The surface that this 63-residue helical minibinder covered on its target, a DUF1273 domain-containing protein from an Oscillospiraceae bacterium, was made of helices and flanking loops, with aromatic and aliphatic side chains set among charged ones.

Target sequence: MKSCTFIGHRDTPKEIEPILETALNDLIINKKVTKFYVGTHGSFDNMAQRVLGKLKKQYDWIDYSIVLAYIPKDKEEYKDYLETIYPDGLEKVPKKYAIIERNKWMIKKCDFLVCYVEHTFSNSYSFKEFAEKTERQFSICLIV

Starting binder sequence: MSKEYKEAMKEMKDHRKILSETGLSEKNKEEIFTFTFGELAGDFLEDGGDIEELKIMKRKLFN

Predicted structure:
């Protein structure tokens, strides 16, 4: 059983969505990924959630969880809350660093990282480098 | 150095102070600082900041 998470620019172009779907199909079929962890912020995370919702209908043995950086203010925000996770210990981190710590948690937990990185000076590039320094992490960069 | 460079450097130094006041491990503080710089660097460039100033900033903050 292999797992995958996502890191990308908060303003990801819509044109990336077909490329992301192709990458996830390859991970499911050829890399035997069965579990995904996806964040809650920005257009890349929203895009990943959309694609996973579609792929779960096609591959009913896969699953995905929404990983929270903050406790939700409104339960209806996640009406399909069957798979939400709040990382242990995140409440001890100042709120301005919560998303960073949530992302580190996802990267450390997963076998694969799918990322959208436009520039070497970016938050998403830093997370890609962090993942690559872990012996058990593989990065799939959709664009550089 | 530009006004934008000076503001960004002050922001990064403020993050170092905030992190020093936490109970987080030194490894965790360093990791958070690095990621925070990545986000700031991206914003700096999107706002038209000079990439050569950013390279200088990185050297000063991490070496």
């Amino acid at each position: 059983m292999k797992s995958c998470t996502f890191i990308g620019h908060r303003d990801t172009p819509k044109e990336i969505e077909p490329i992301l779907e192709t990458a996830l199909n390859d991970l499911i079929i050829n890399k035997k990924v069965t579990k995904f962890y996806v964040g809650t912020h920005g257009s890349f995370d929203n895009m990943a959630q959309r694609v996973l919702g579609k792929l779960k209908k096609q591959y009913d043995w896969i699953d995905y969880s929404i990983v929270l950086a903050y406790i939700p203010k409104d339960k209806e925000e996640y009406k399909d809350y069957l798979e939400t996770i709040y990382p242990d210990g995140l409440e001890k981190v100042p709120k301005k660093y919560a998303i960073i710590e949530r992302n580190k948690w996802m990267i450390k937990k997963c076998d694969f990282l799918v990322c959208y990185v436009e520039h070497t000076f970016s938050n998403s590039y830093s997370f890609k480098e962090f993942a690559e320094k872990t012996e058990r992490q593989f990065s799939i960069c959709l664009i550089v | 150095m530009s006004k934008e460079y000076k503001e960004a450097m002050k922001e990064m130094k403020d993050h170092r102070k905030i992190l020093s006041e936490t109970g987080l491990s030194e490894k965790n503080k360093e990791e958070i600082f690095t990621f925070t710089f990545g986000e700031l660097a991206g914003d700096f460039l999107e706002d038209g900041g000079d990439i050569e100033e950013l390279k200088i900033m990185k050297r000063k903050l991490f070496n």

The binder's first helix lay against the target's Lys96 and Tyr97. Its second crossed a helical patch formed by the target's Ile100, Lys104, Ser126, Phe127 and Phe130 and reached Arg10, while the second and third both met the target's loop residue Phe121. All structures and binding changes described here were computed, and none was measured at the bench.

## Design 1: Phe35Arg

The predicted binding call for Phe35Arg was a large loss. In the binder's second helix, Phe35 had rested against the target's helical patch, and with arginine no reliable binding pose emerged. Burying a charge among hydrophobic groups, next to the target's positive Lys104, was probably too costly.

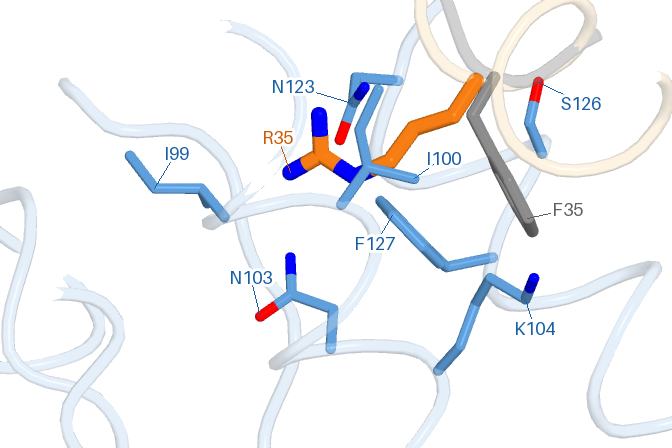
Phe35Arg laid onto the earlier pose, with the old side chain gray, the new one orange and target residues, including Ile100, Lys104 and Phe127, blue. Each close-up shows one of several predicted models, with close polar atoms joined by dashes; only those that persist from model to model count as bonds in the text.

## Design 2: Thr22Tyr and Glu39Ser

In the Thr22Tyr and Glu39Ser variant, the modelled interaction was weakened. Binder loop residue 22 still met the target's Pro94, and residue 39 its Asn123. The binder's Glu46 gained a salt bridge to the target's Arg10 but approached the like-charged Asp11. Neither mutation could be blamed alone.

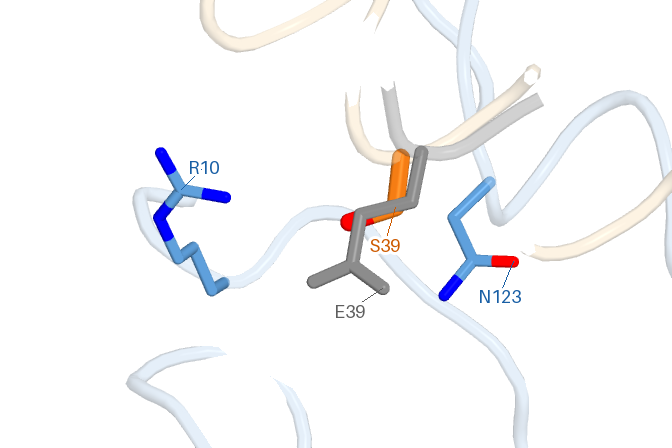
Glu39Ser beside the target's Arg10 and Asn123.

## Design 3: Leu54Ala

It seemed that Leu54Ala left predicted affinity about where it was. The shortened third-helix side chain still touched the target's Phe121, and the binder's Lys55 and Lys58 joined it there, perhaps making up for the lost bulk.

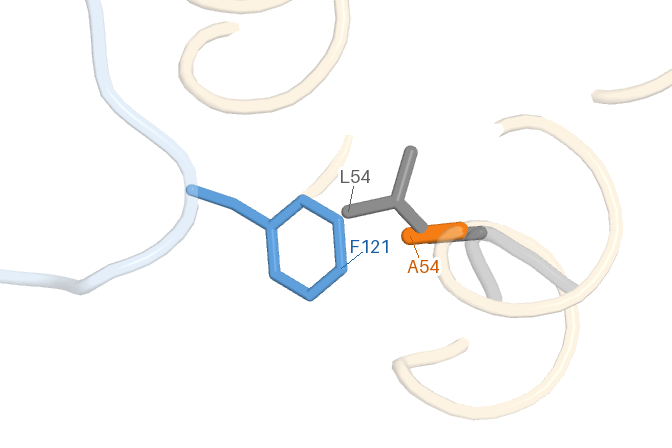
Leu54Ala beside the target's Phe121.

## Design 4: Asn28Gln and Lys29Ala

Under Asn28Gln and Lys29Ala, computed binding was essentially unaffected. In the second helix, the longer amide traded a hydrogen bond to the target's Lys104 for one to Glu101, apparently an even exchange. Binder residue 29 had no lasting target contact in either form.

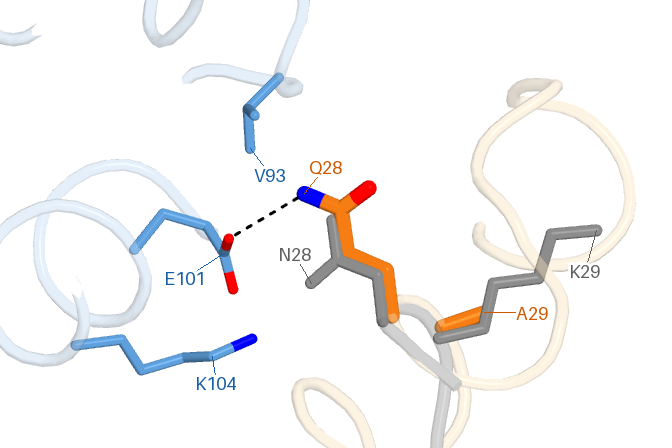
Asn28Gln and Lys29Ala with the target's Val93, Glu101 and Lys104.

## Design 5: Glu39Gln

For Glu39Gln, the prediction was no real change in binding. Acid and amide both lay against the target's Asn123, suggesting that this contact did not need a charge.

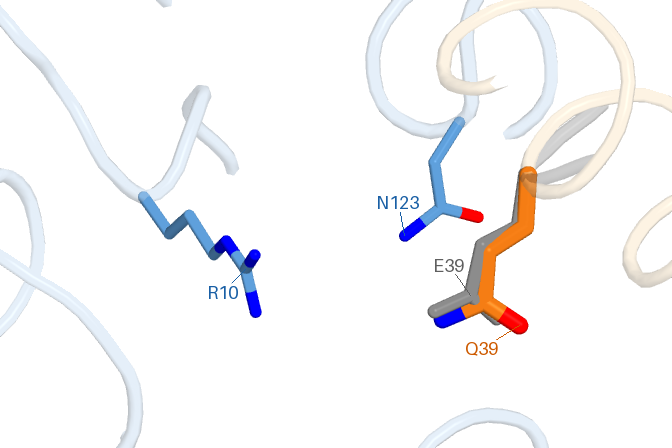
Glu39Gln near the target's Arg10 and Asn123.

## Design 6: Lys55Trp and Lys58Glu

With Lys55Trp and Lys58Glu, the predicted interaction was greatly weakened. Neither third-helix lysine had held a steady target contact, yet the variant could not be placed with confidence. The contacts did not explain this, and the starting sequence remained the best design so far.

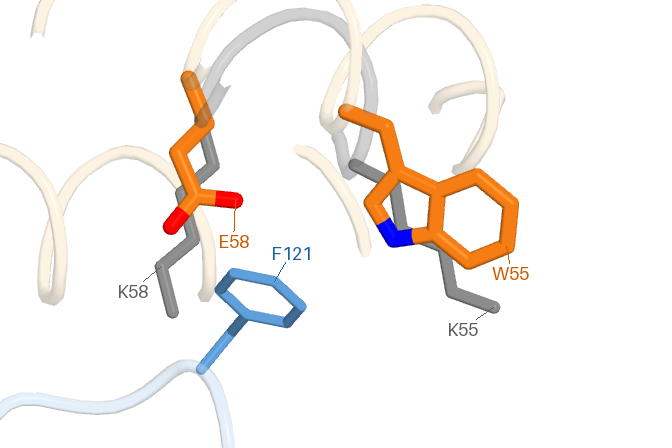
Lys55Trp and Lys58Glu with the target's Phe121.

## Design 7: Phe35Met

Phe35Met appeared to leave predicted affinity higher. Methionine kept the ring's contacts with the target's Ile100, Lys104, Phe127 and Phe130, giving up Ser126, and the binder's Glu31 now reached Phe130 too. A slimmer, flexible hydrophobic chain may have let the helix settle more comfortably. This became the best design so far.

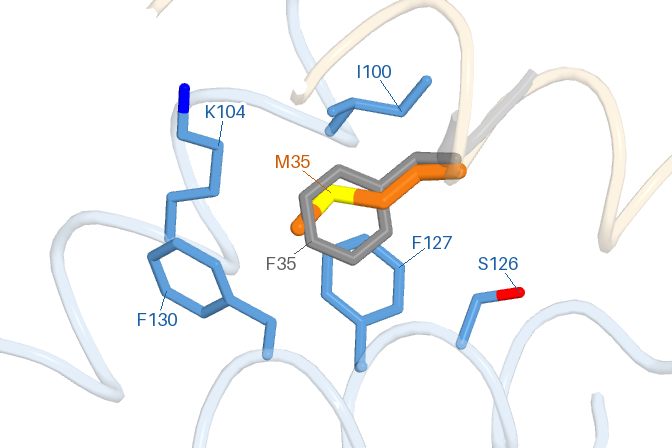
Phe35Met among the target's Ile100, Lys104, Ser126, Phe127 and Phe130.

## Design 8: Ala41Ile and Leu54Phe

Under Ala41Ile and Leu54Phe, modelled binding was far worse than for the Met35 design. Both enlarged side chains still met the target's Phe121, from the second and third helices, but the binder's Glu46 lost a hydrogen bond to the target's His9. Together they may have crowded the loop.

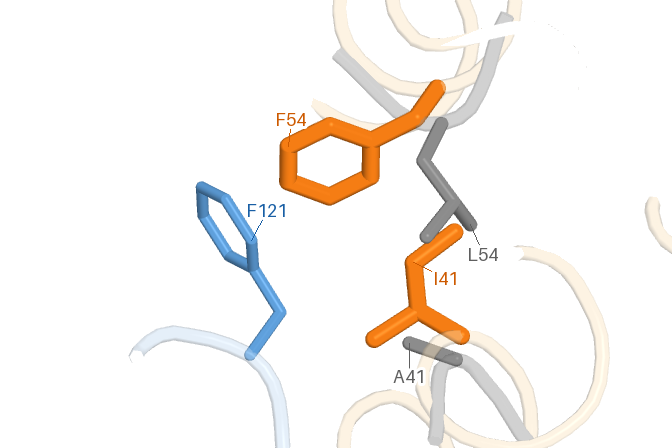
Ala41Ile and Leu54Phe around the target's Phe121.

## Design 9: Ile18Tyr

The computed call for Ile18Tyr was no appreciable change in binding. From the first helix, tyrosine kept the contacts with the target's Lys96 and Tyr97 and extended to Pro94. The binder's Thr22 lost that same proline, so the contact had merely changed hands.

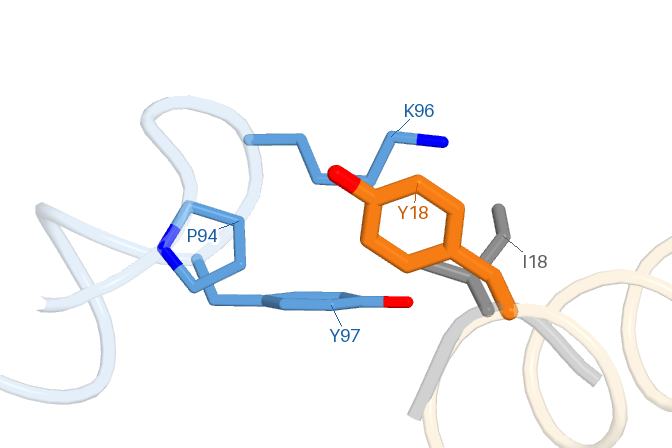
Ile18Tyr beside the target's Pro94, Lys96 and Tyr97.

## Design 10: Asn28His and Ala41Ser

In the Asn28His and Ala41Ser variant, the predicted interaction was strengthened. Whereas asparagine had hydrogen-bonded to the target's Lys104, histidine bonded to Glu101 and lay against it, and Ser41 stayed on the target's Phe121. The binder's Leu24 gained contact with the target's Val93, and its Lys58 replaced Leu45 at Phe121, although Glu46 neared the target's like-charged Asp11. An imidazole suits an acidic partner, but neither mutation was tested alone. Both were carried forward with Met35.

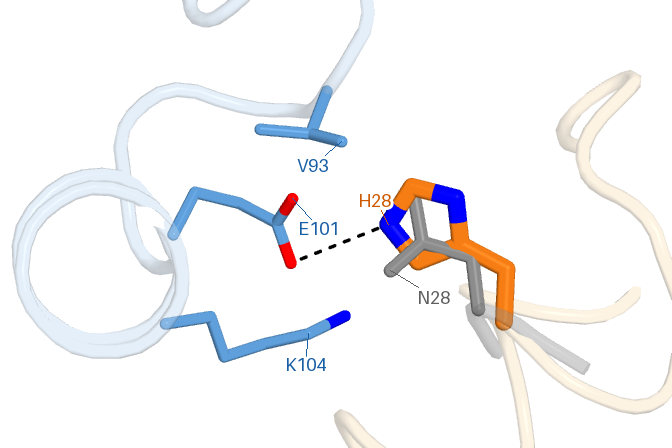
Asn28His with the target's Val93, Glu101 and Lys104.

## Design 11: Lys55Tyr

Lys55Tyr seemed to leave expected affinity much as it was. By now the binder's Lys55 leaned on the target's Phe121, and tyrosine did likewise. Neither the added ring nor the return of the binder's Leu45 to Phe121 brought an evident benefit.

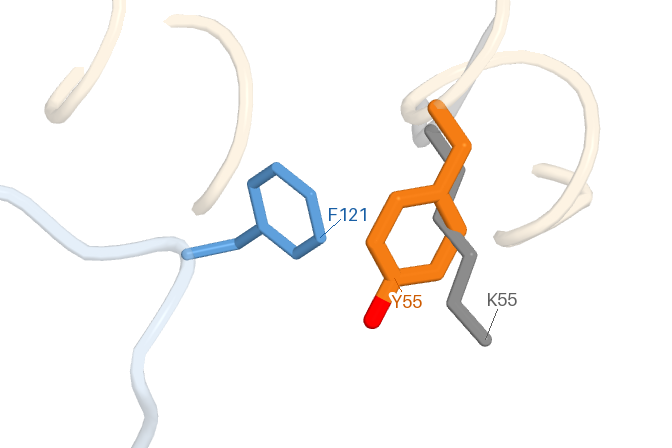
Lys55Tyr beside the target's Phe121.

## Design 12: Glu31Met

Under Glu31Met, predicted binding was worse. This second-helix glutamate had touched the target's Lys104 and Phe130 and formed a salt bridge with the lysine. Methionine touched both and added Ile100, but could not pair with the charge, a likely cause of the loss. The binder's Met35 also slipped from Lys104, and its Ile32 from Glu101.

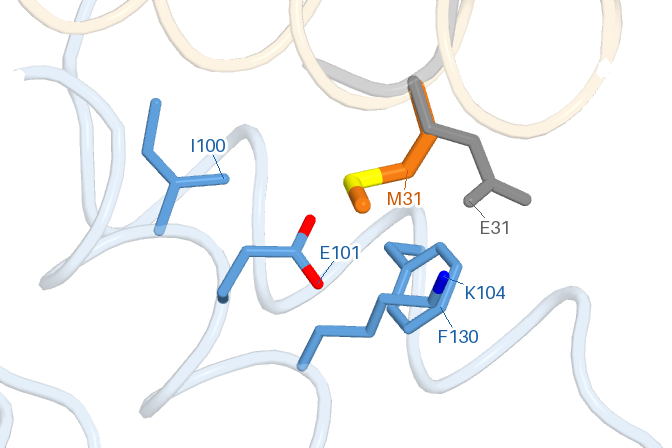
Glu31Met among the target's Ile100, Glu101, Lys104 and Phe130.

## Design 13: Met35Leu

The modelled binding call for Met35Leu was a gain. Leucine held all of methionine's partners and added the target's Ser126, although the binder's Ile32 parted from Ile100 and its Lys58 from Phe121. A compact, branched chain plausibly filled the patch with less flexibility to surrender. Leu35 joined His28 and Ser41 in the best design so far.

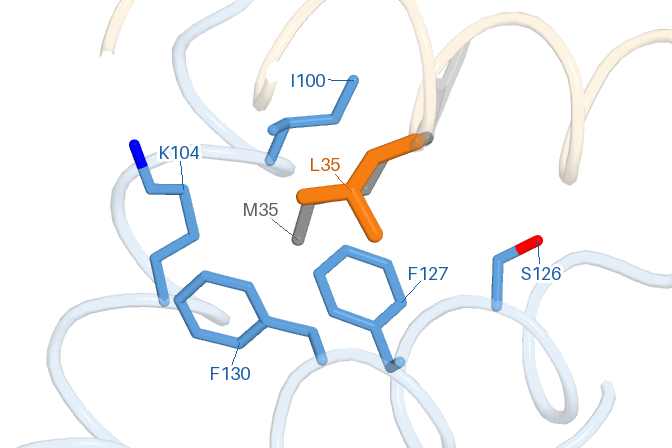
Met35Leu among the target's Ile100, Lys104, Ser126, Phe127 and Phe130.

## Design 14: Gly38His

In the Gly38His variant, the computed interaction was sharply weakened. The backbone of this second-helix glycine had hydrogen-bonded to that of the target's Asn123. Histidine met Ser126 instead, and the binder's Leu35 lost the target's Phe130. The side chain probably obstructed a close approach, and a new backbone bond from the binder's Gly42 to Phe121 did not compensate.

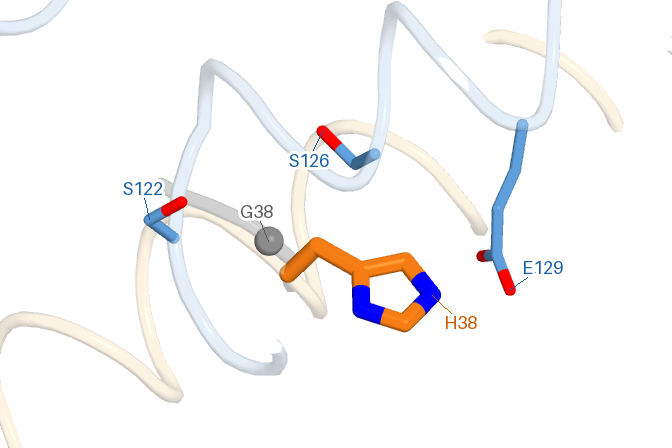
Gly38His near the target's Ser122, Ser126 and Glu129.

## Design 15: Lys55Ile

It seemed that Lys55Ile left modelled affinity roughly unchanged. Isoleucine touched the target's Phe121 as lysine and tyrosine had, suggesting that several kinds of carbon surface would serve.

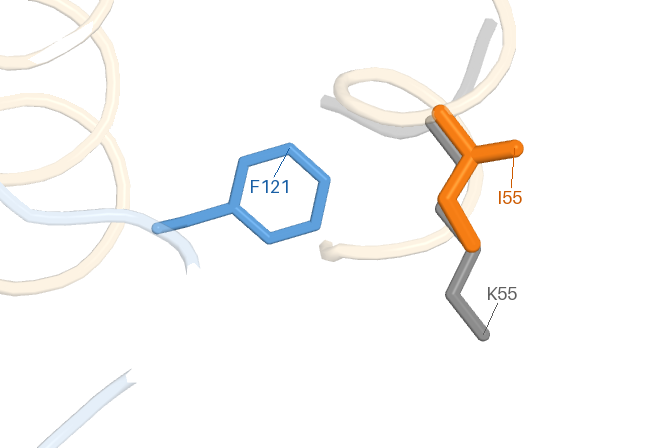
Lys55Ile beside the target's Phe121.

## Design 16: Leu35Phe

Under Leu35Phe, a return to the original residue, predicted binding was much worse. The ring reached the same target residues as leucine, but the binder's His28 lost a hydrogen bond it had by then made to Lys104, Glu31 left Phe130, and Glu46 lost its bond to His9. The extra bulk may have shifted the whole helix.

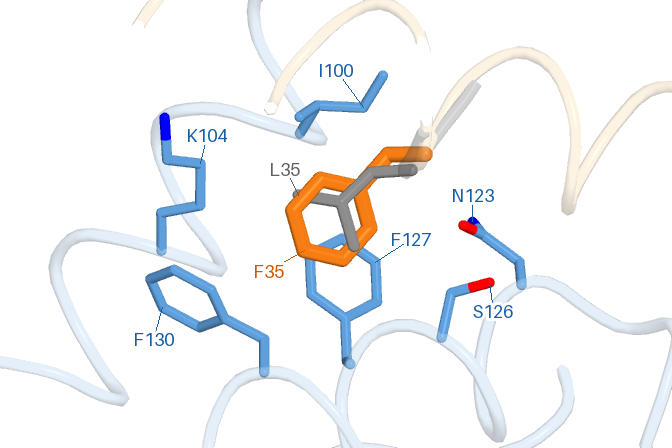
Leu35Phe among the target's Ile100, Lys104, Phe127 and Phe130.

## Design 17: Ile32Tyr and Ile51Val

For Ile32Tyr with Ile51Val, the prediction was a loss of binding. Tyr32 kept the target's Tyr97 and Glu101, hydrogen-bonded to the latter and added Ile100, while Val51 remained on Phe121. New contacts formed at the target's Arg10 and Asp11, but the binder's Ile18, Thr22 and Leu24 came away from Tyr97, Pro94 and Val93, respectively. The pair of mutations may have tilted the binder.

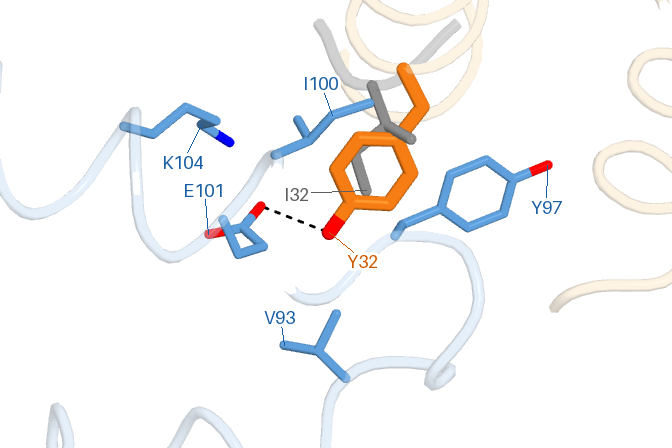
Ile32Tyr with the target's Val93, Tyr97, Ile100 and Glu101.

## Design 18: Ile51Pro

In the Ile51Pro variant, the predicted interaction was largely preserved. This third-helix isoleucine had rested on the target's Phe121, whereas proline only grazed it, so the contact seemed dispensable. The mutation was not retained.

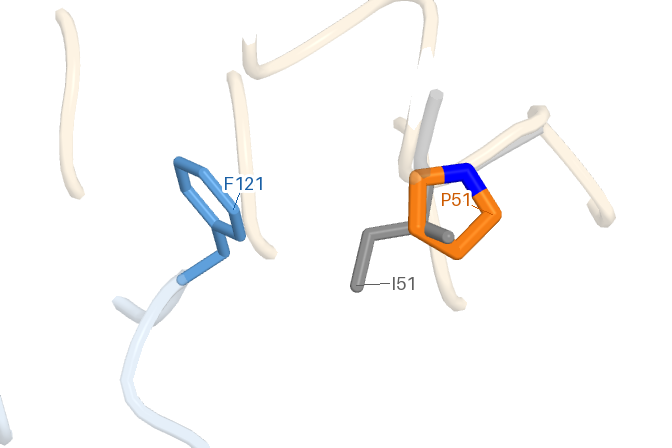
Ile51Pro near the target's Phe121.

## The resulting interface

The best design overall was Design 13, which carried Asn28His, Phe35Leu and Ala41Ser. It was predicted to bind far better than the start, with a confidently modelled interface.

Final binder sequence: MSKEYKEAMKEMKDHRKILSETGLSEKHKEEIFTLTFGELSGDFLEDGGDIEELKIMKRKLFN

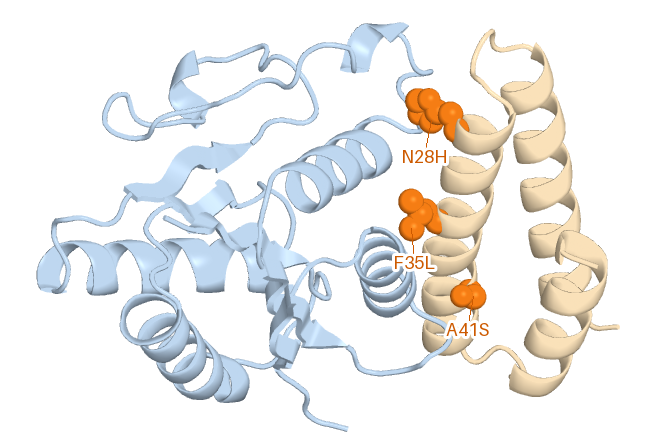
The final complex, with the target pale blue, the binder pale orange and the side chains that differ from the start as orange spheres.

The predictions favored a binder whose second helix sat closely against the target. At binder position 35, facing the target's Ile100, Phe127 and Phe130, they preferred a medium-sized aliphatic side chain: leucine over methionine, and methionine over phenylalanine. Around it they favored glycine at 38 for the backbone bond to Asn123, glutamate at 31 opposite Lys104, and, as a pair, histidine at 28 near Glu101 and a small serine at 41 against Phe121. The binder's His15, Ile18, Leu19 and Ile32 covered the target's Tyr97, while its acidic Asp43 and Glu46 paired with Arg10.

Binder positions 18, 39, 51, 54 and 55 tolerated the single mutations tried, without gain. The predictions argued against arginine or phenylalanine at 35, bulk at 38 and loss of the acid at 31. They also disfavored the pairs Ala41Ile with Leu54Phe, Lys55Trp with Lys58Glu, Ile32Tyr with Ile51Val, and Thr22Tyr with Glu39Ser. On this surface, modelled binding appeared to reward close fit more than added size.